The target was the Hpt domain-containing protein from Vibrio alfacsensis.

Target sequence: MSDEGVTKMIKTWIKRLWTTNNVEDRPQANSHKKESDVMESKNDYLINHDTIDQIVKDTSIEILPLLIENYLEEATLRSDNILKALDKQDFETLEFEAHTLGSTSLAMGATGLGLLARKIETACLNGTPTKALEHRMEFQQLAEQSKLAFSKILEQAKTE

Starting minibinder: SIPTREEIKAAQRAEIQQLKFQINFLKDIVEKYLAILDGLEESPEDNKEEIRETQAIIIELLAIIEEKMKRLAEVQAMLAQ

Folding the sequences together gives this model.
Amino acid sequence: MSDEGVTKMIKTWIKRLWTTNNVEDRPQANSHKKESDVMESKNDYLINHDTIDQIVKDTSIEILPLLIENYLEEATLRSDNILKALDKQDFETLEFEAHTLGSTSLAMGATGLGLLARKIETACLNGTPTKALEHRMEFQQLAEQSKLAFSKILEQAKTE
Amino acid sequence: SIPTREEIKAAQRAEIQQLKFQINFLKDIVEKYLAILDGLEESPEDNKEEIRETQAIIIELLAIIEEKMKRLAEVQAMLAQ
Repeated sequence: MSDEGVTKMIKTWIKRLWTTNNVEDRPQANSHKKESDVMESKNDYLINHDTIDQIVKDTSIEILPLLIENYLEEATLRSDNILKALDKQDFETLEFEAHTLGSTSLAMGATGLGLLARKIETACLNGTPTKALEHRMEFQQLAEQSKLAFSKILEQAKTE
Repeated sequence: SIPTREEIKAAQRAEIQQLKFQINFLKDIVEKYLAILDGLEESPEDNKEEIRETQAIIIELLAIIEEKMKRLAEVQAMLAQ
């Protein structure tokens, strides 16, 4: 009985927070002219550990596996859609998926994957969308490297 | 060294964007756990421990979302000055 009361409290709390209007759109991570300036090493290129550390500070170490699992699921879906759109030369879908993956990856600290997704998006926007096709092999490889790197963080966070 | 007014505003805009992303990211996770909770509650006598564990995760996430929303409002107010 108290379990049902807790669920009702949760749903009321969700309703209150979801109707608050100071959060309206996805972040445009638009220090965009400066993003290339933050890359330093290959490890920093795959994962920005300062970003991960800030996420842990802002949430908790106990929640980090949940956040990484969610990101990996999202990034896998978007990466698969990007590869399909590249193969079909569906540049409208490619632009949308590359924008979404780029924004999400940069915010999560997947710097290399996020920057490459931004390059693909920019090619679609600049009237030369066939240039995005040149990134197909690099994107597939980098998406796999990024997935493996974040999976290692996930595995380490679970062994606490 | 003392940051300029423009440097302060740039940092505030960056914090706002990061907070908006983090809030939306956490909301997506809450929605997934809420769907799991709804499924578990179709057989509540069989799933009591899992229900309570799922509820605890959602409660902690909601507390974090609320605190980030308060910080977002603070930084937005500072930027508007």

Every structure and binding verdict here came from computation, not from experiment.

## Design 1

The binder took isoleucine in place of Tyr33, which lay against target Leu66, and threonine in place of Glu41, which hydrogen-bonded to target Thr7. In silico, affinity was on par with the starting design, which remained the reference. Ile33 only grazed target Asn70 and Thr41 had no steady partner, so neither original contact seemed essential.

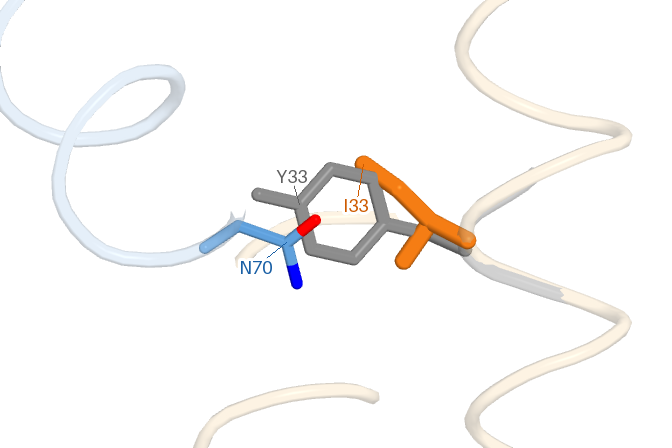
Isoleucine in place of Tyr33 near target Asn70, with the old side chain gray, the new one orange and the target blue. The close-ups each come from a single predicted structure, whose polar contacts are dashed; the description keeps to bonds found in a majority of the models.

## Design 2

Alanine went in place of Val30, lysine in place of Glu41, histidine in place of Met69 and glutamate in place of Gln76. On the target, the valine had touched Ile14 and Trp18, the glutamate Thr7, the methionine Leu17 and Thr20, and the glutamine the Asn22 backbone. The substitutions greatly weakened predicted binding. No reliable pose emerged, so lost hydrophobic packing at position 30 was only one possible cause.

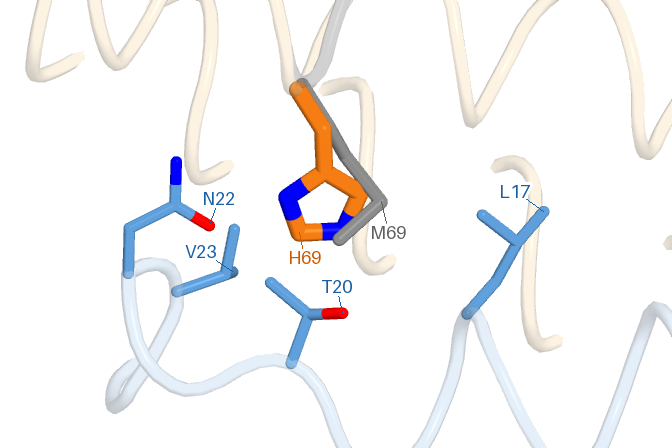
Histidine in place of Met69, overlaid on the earlier pose beside target Leu17 and Thr20.

## Design 3

This design had arginine in place of Lys20, valine in place of Phe25, tyrosine in place of Ile59 and aspartate in place of Ile64. The old target partners were, respectively, Val23 and Asp25; Leu67, Asn70, Tyr71 and Met108; Met9 and Ile10; and Thr59 and Ile63. Modelled binding was essentially unaffected. In a shifted pose, Arg20 lost the salt bridge to target Asp25 and Val25 met only target Ala107. Tyr59 reached target Trp13 and Asp64 paired with target Arg118, perhaps compensating.

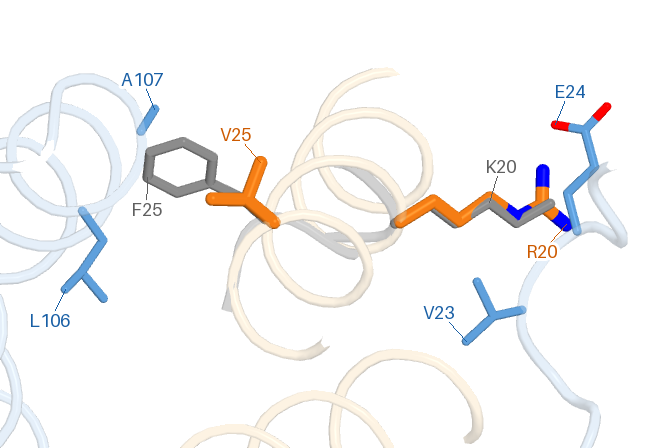
Arginine in place of Lys20 and valine in place of Phe25, with target Val23 and Ala107.

## Design 4

Glutamine stood in place of Ile51, tryptophan in place of Ile57, serine in place of Glu60 and glutamate in place of Ile64. Ile51 had touched target Asp3, Ile57 had brushed target Leu66, and the other two shared target Ile63. Predicted affinity was maintained. The pose moved and only Trp57, of the four, found a steady partner, target Lys119. Removing repulsion between Glu60 and target Glu62 may have offset the lost packing.

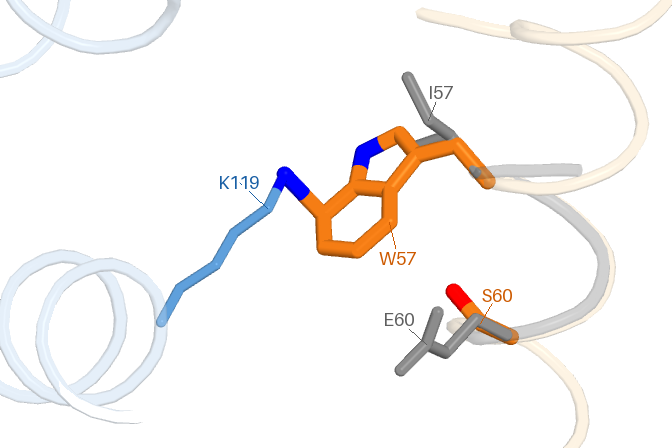
Tryptophan in place of Ile57 and serine in place of Glu60, with target Lys119.

## Design 5

Asparagine went in place of Phe21, which contacted target Pro27, Thr104 and Ala107, and alanine in place of Leu61, which contacted target Ile63. The computed call was far better, and this became the reference.

Binder Asn21 settled against target Ser103 and Ala107, while Ala61 scarcely reached target Ile63. Binder Gln18 and Gln22 gained hydrogen bonds to the backbone of target Leu106 and Ala107, respectively. Removing the bulky ring plausibly let the first helix approach that backbone, although neither substitution was tested alone.

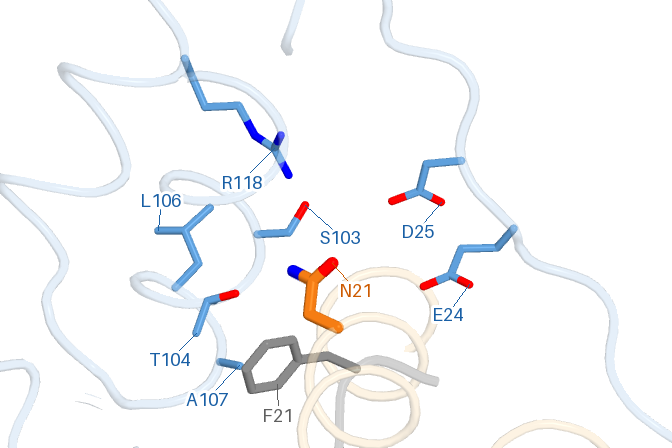
Asparagine in place of Phe21, with target Ser103, Thr104, Leu106 and Ala107.

## Design 6

Next came leucine in place of Ile58, beside target Ile10, and glutamine in place of Met69, beside target Leu17. In silico, affinity roughly matched the reference. Leu58 kept the same partner, while Gln69 hydrogen-bonded to the target's Leu17 backbone and touched its Asn21, apparently an even trade of nonpolar for polar contact.

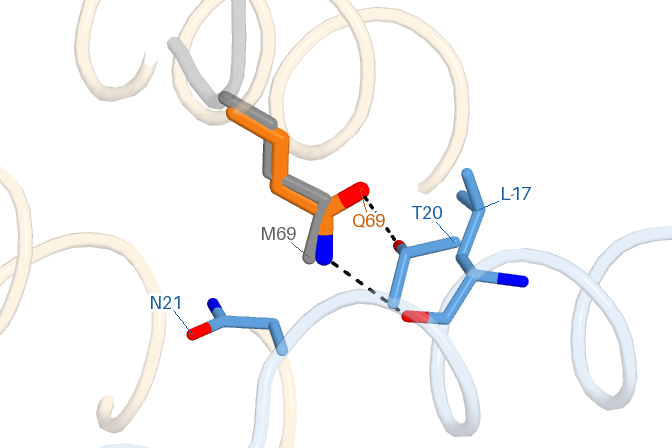
Glutamine in place of Met69, with target Leu17, Thr20 and Asn21.

## Design 7

Phenylalanine stood in place of Leu34, which rested on target Lys11 and Ile14, and asparagine in place of Ser43, a loop residue without steady target contact. The pair sharply weakened predicted binding. Phe34 additionally reached target Thr7 and Ile10, but the pose shifted, and binder Gln18 and Asn21 lost their hold on target Ser103, Leu106 and Ala107. The larger ring may have levered the helix away from that patch.

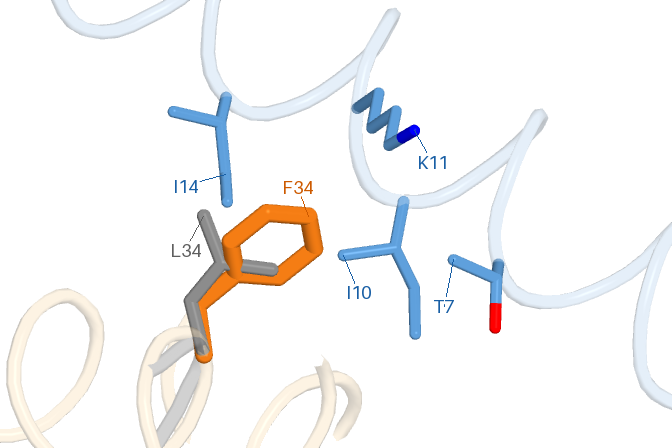
Phenylalanine in place of Leu34, with target Thr7, Ile10, Lys11 and Ile14.

## Design 8

Histidine went in place of Glu41, bonded to target Thr7, and arginine in place of Ile64, which touched target Thr59. Modelled binding suffered badly. His41 kept the hydrogen bond and added target Asp3 and Glu4, and Arg64 bonded to the backbone of target Asp58. However, binder Gln18 and Asn21 lost the same contacts as in design 7, which probably outweighed these local gains.

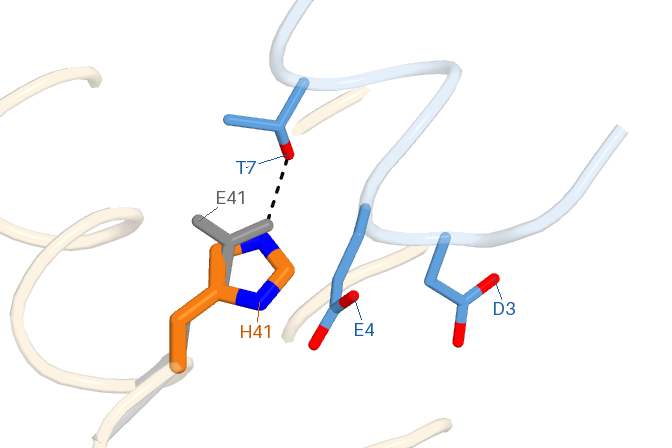
Histidine in place of Glu41, with target Asp3, Glu4 and Thr7.

## Design 9

This design carried glutamate in place of Ala10, lysine in place of both Glu49 and Glu67, and leucine in place of Gln55. Only Gln55 had been firmly engaged, hydrogen-bonding to target Asp3 and Thr7 and touching target Val6 and Ile10. Predicted affinity held about level. Leu55 lost the bonds but lay against target Asp3, Val6 and Ile10, suggesting that packing could stand in for them. The other three made little or no contact.

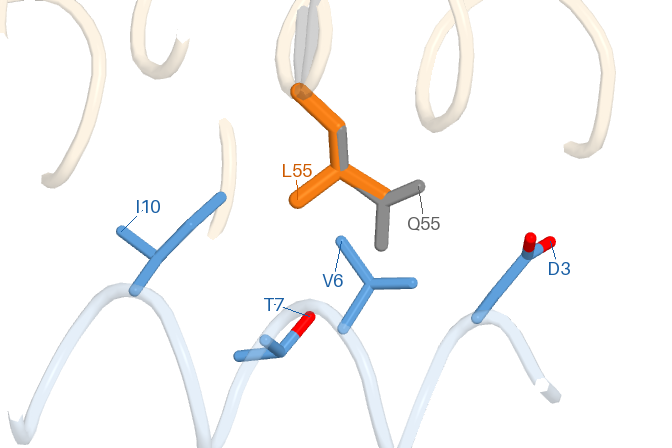
Leucine in place of Gln55, with target Asp3, Val6, Thr7 and Ile10.

## Design 10

Valine went in place of Glu31, tyrosine in place of Leu37, arginine in place of Glu60 and proline in place of Leu62. Their respective target partners had been Trp18; Thr7; Ser60 and Ile63; and the cluster of Trp13, Ile14, Leu17 and Trp18. The computed verdict was far worse, with no dependable pose. Proline was the leading suspect, since it disrupts helices and here replaced a central hydrophobic contact.

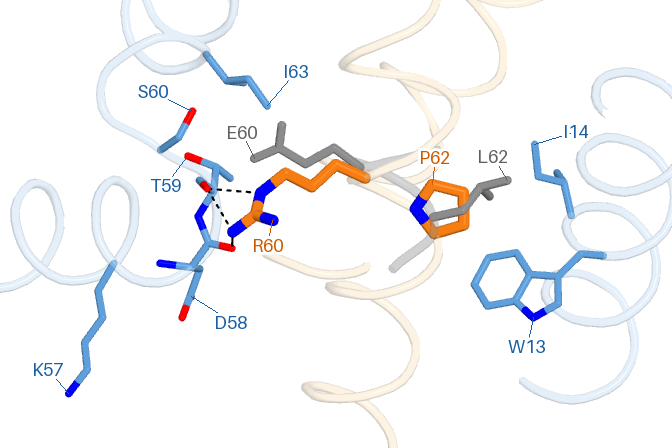
Arginine in place of Glu60 and proline in place of Leu62, with target Trp13, Ile14, Ser60 and Ile63.

## Design 11

Threonine stood in place of Glu60, which hydrogen-bonded to target Ser60, and proline in place of Ala63, which touched target Trp13. In silico, affinity declined relative to the reference. Thr60 touched target Ile63 but lost the bonds, Pro63 kept its partner, and binder Ile65 lost target Leu17. Either the missing bonds or helix strain from proline could have been responsible.

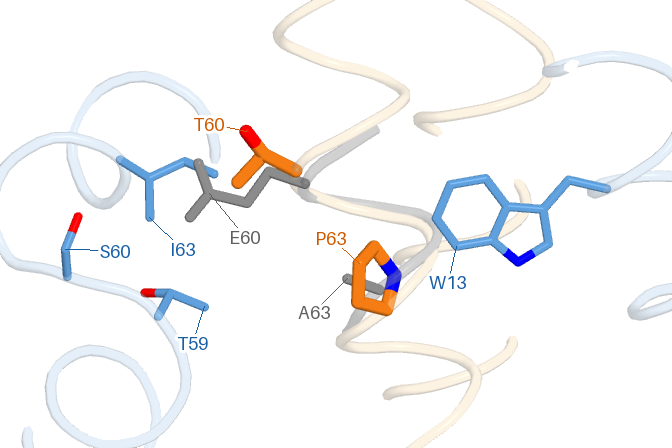
Threonine in place of Glu60 and proline in place of Ala63, with target Trp13, Ser60 and Ile63.

## Design 12

Phenylalanine went in place of Val30, Glu60 and Glu66, and valine in place of the barely engaged Ala61. Val30 had sat against target Ile14 and Trp18, Glu60 had bonded to target Ser60, and Glu66 to target Trp13 and Arg16. These substitutions severely weakened predicted binding. No trustworthy pose was found, but three new rings could have crowded the interface while removing hydrogen bonds and a salt bridge.

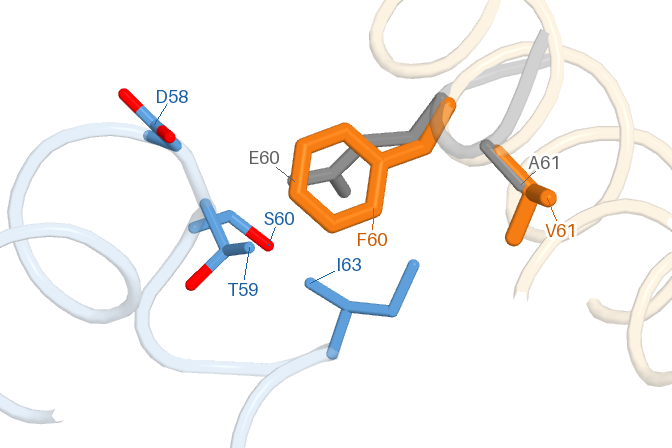
Phenylalanine in place of Glu60 and valine in place of Ala61, overlaid on the earlier pose near target Ser60 and Ile63.

## Design 13

Glutamine stood in place of both Phe25, which lay against target Asn70, Tyr71, Thr104 and Met108, and Lys32, which bonded to target Asn70 and Glu73. Modelled binding suffered heavily. Gln25 engaged only target Leu67 and Asn70, Gln32 lost the salt bridge, and binder Gln18 and Gln22 lost their bonds to the target backbone. Since valine had been tolerated at position 25 in design 3, nonpolar character may have mattered more than the ring, though the lost charge could also have contributed.

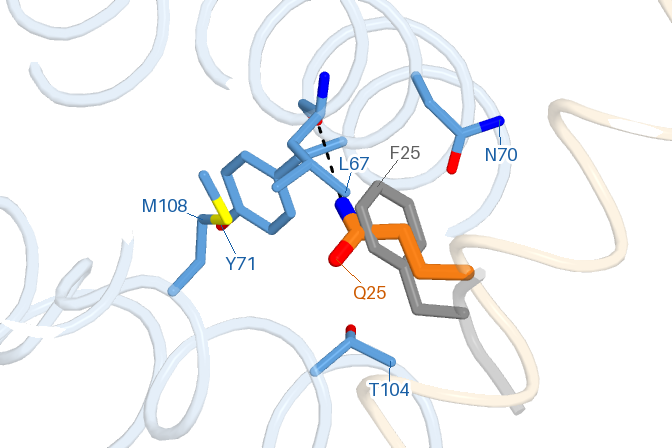
Glutamine in place of Phe25, with target Leu67, Asn70, Tyr71 and Met108.

## Design 14

Alanine went in place of Val30, tyrosine in place of Arg52, and aspartate in place of both Ile58 and Glu66. Val30 had covered target Ile14 and Trp18, and Ile58 target Ile10, while Arg52 and Glu66 had formed salt bridges with target Asp3 and Arg16. Predicted affinity worsened greatly, and no pose could be trusted. Burying a charge against target Ile10 was a plausible cause, as was shrinking Val30 again.

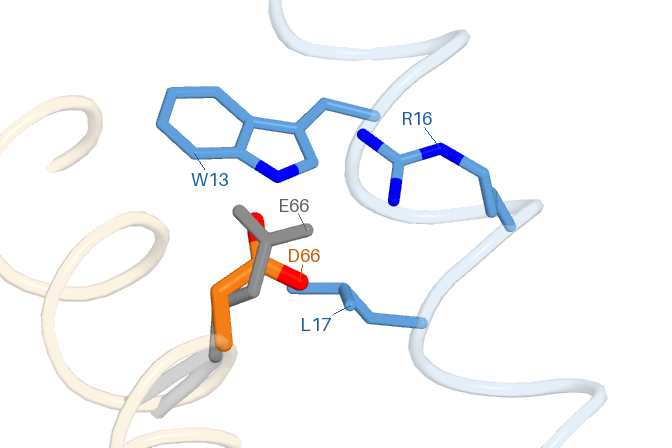
Aspartate in place of Glu66, overlaid on the earlier pose with target Trp13, Arg16 and Leu17.

## Design 15

This design had asparagine in place of Ser43, leucine in place of both Ile58 and Ala61, and glycine in place of Ala63. Ser43 had lacked a steady partner, while the others had touched target Ile10, Ile63 (faintly) and Trp13, respectively. The computed call was better, making this the new reference.

Leu58 still met target Ile10, the restored Leu61 skimmed target Ile63 and Leu67, and Gly63 hardly reached target Trp13. These contacts did not explain the gain. The result did hint that position 21 had driven design 5, and position 34 design 7.

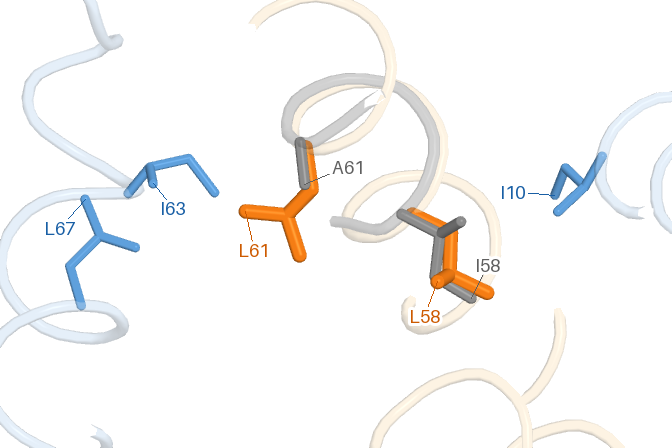
Leucine in place of Ile58 and Ala61, with target Ile10, Ile63 and Leu67.

## Design 16

Phenylalanine went in place of Lys27, isoleucine in place of Glu31, leucine in place of Ile57 and asparagine in place of Lys68. The first two had engaged target Trp18, Ile57 had touched target Leu66, and Lys68 had paired with target Asp58. In silico, affinity fell far below the reference. Phe27 lay on target Leu17 and Trp18, but the other three largely disengaged, the pose shifted and binder Gln18 lost its bonds to the target backbone. The lost polar contacts probably cost more than the ring supplied.

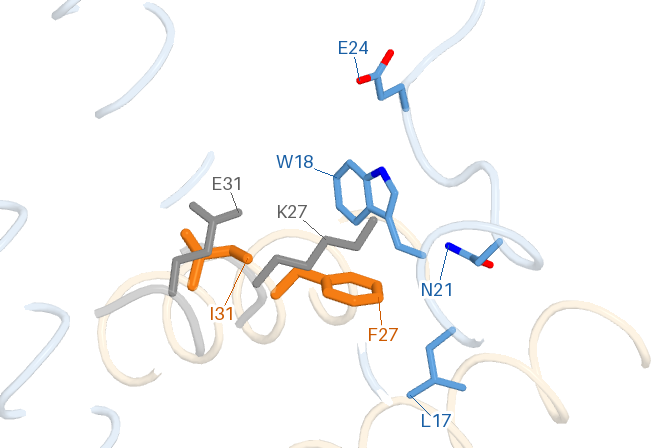
Phenylalanine in place of Lys27 and isoleucine in place of Glu31, with target Leu17 and Trp18.

## Design 17

Asparagine stood in place of Tyr33, beside target Leu66, and tryptophan in place of Ile59, beside target Met9, Ile10 and Trp13. The pair left predicted binding about unchanged and was not kept. Trp59 retained those partners and Asn33 only brushed target Leu66. As in designs 1 and 3, these positions appeared permissive.

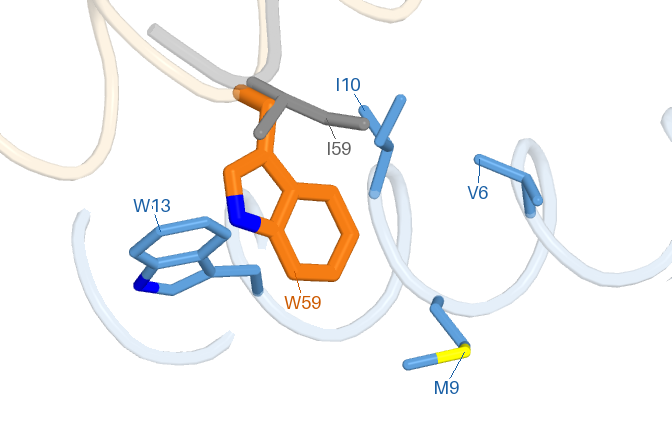
Tryptophan in place of Ile59, with target Val6, Met9, Ile10 and Trp13.

## Design 18

Lysine went in place of Gln17, glycine in place of Ile23, glutamine in place of Lys48 and valine in place of Gln55. Only Gln55 had made substantial contact, including hydrogen bonds to target Asp3 and Thr7. Modelled binding suffered. Lys17 gained a salt bridge to target Asp37, but Val55 lost the hydrogen bonds and binder Arg52 lost its bridge to target Asp3. Leucine had been tolerated at position 55, so valine's shorter reach, or the poor helix propensity of valine and glycine, may have been responsible.

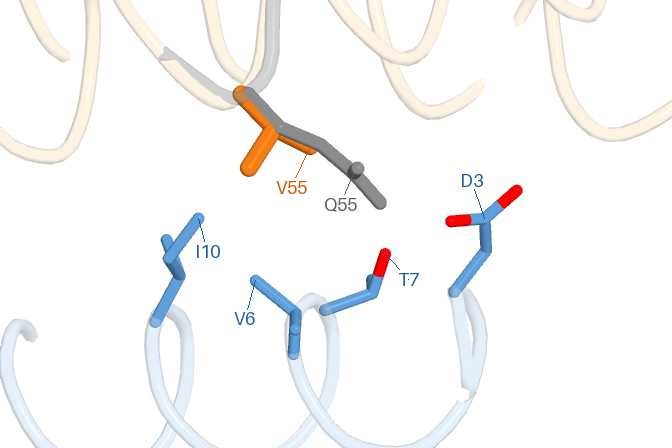
Valine in place of Gln55, with target Asp3, Val6, Thr7 and Ile10.

## What this target wanted

The best overall was design 15: SIPTREEIKAAQRAEIQQLKNQINFLKDIVEKYLAILDGLEENPEDNKEEIRETQAILIELLGIIEEKMKRLAEVQAMLAQ

It was predicted to bind far better than the start, in a confidently modelled pose, and differed from it by Asn21, Asn43, Leu58 and Gly63.

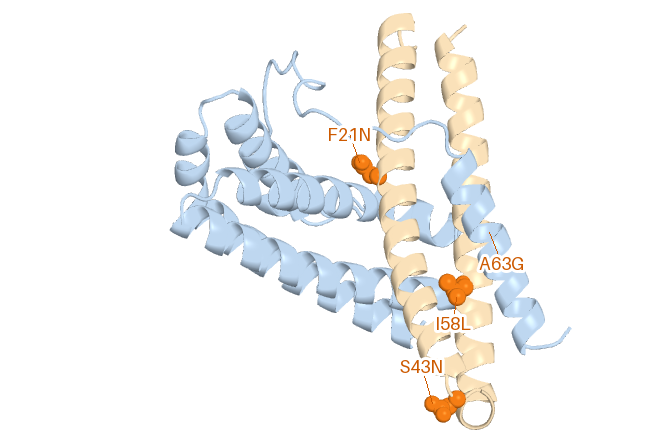
The final complex, with the target pale blue, the binder pale orange and side chains that differed from the start as orange spheres.

The predictions favored aliphatic binder residues at 30, 34, 58, 62 and 65 against the target's Ile10, Trp13, Ile14, Leu17 and Trp18. At a second patch, they favored compact asparagine at binder position 21 and a nonpolar residue at 25, with Gln18 and Gln22 bonding to the backbone of target Leu106 and Ala107. Around these, binder Glu31 and Glu60 hydrogen-bonded to target Trp18 and Ser60, while binder Asp38, Arg52, Glu66 and Lys68 paired with target Lys11, Asp3, Arg16 and Asp58. Binder positions 33 and 59 tolerated variety.

Because substitutions always came in groups, the warnings remained inferences. The predictions disfavored proline in the binder's second helix, resizing Val30, a ring at 34, a charge at 58, and any local gain that cost the first helix its hydrogen bonds to the target backbone.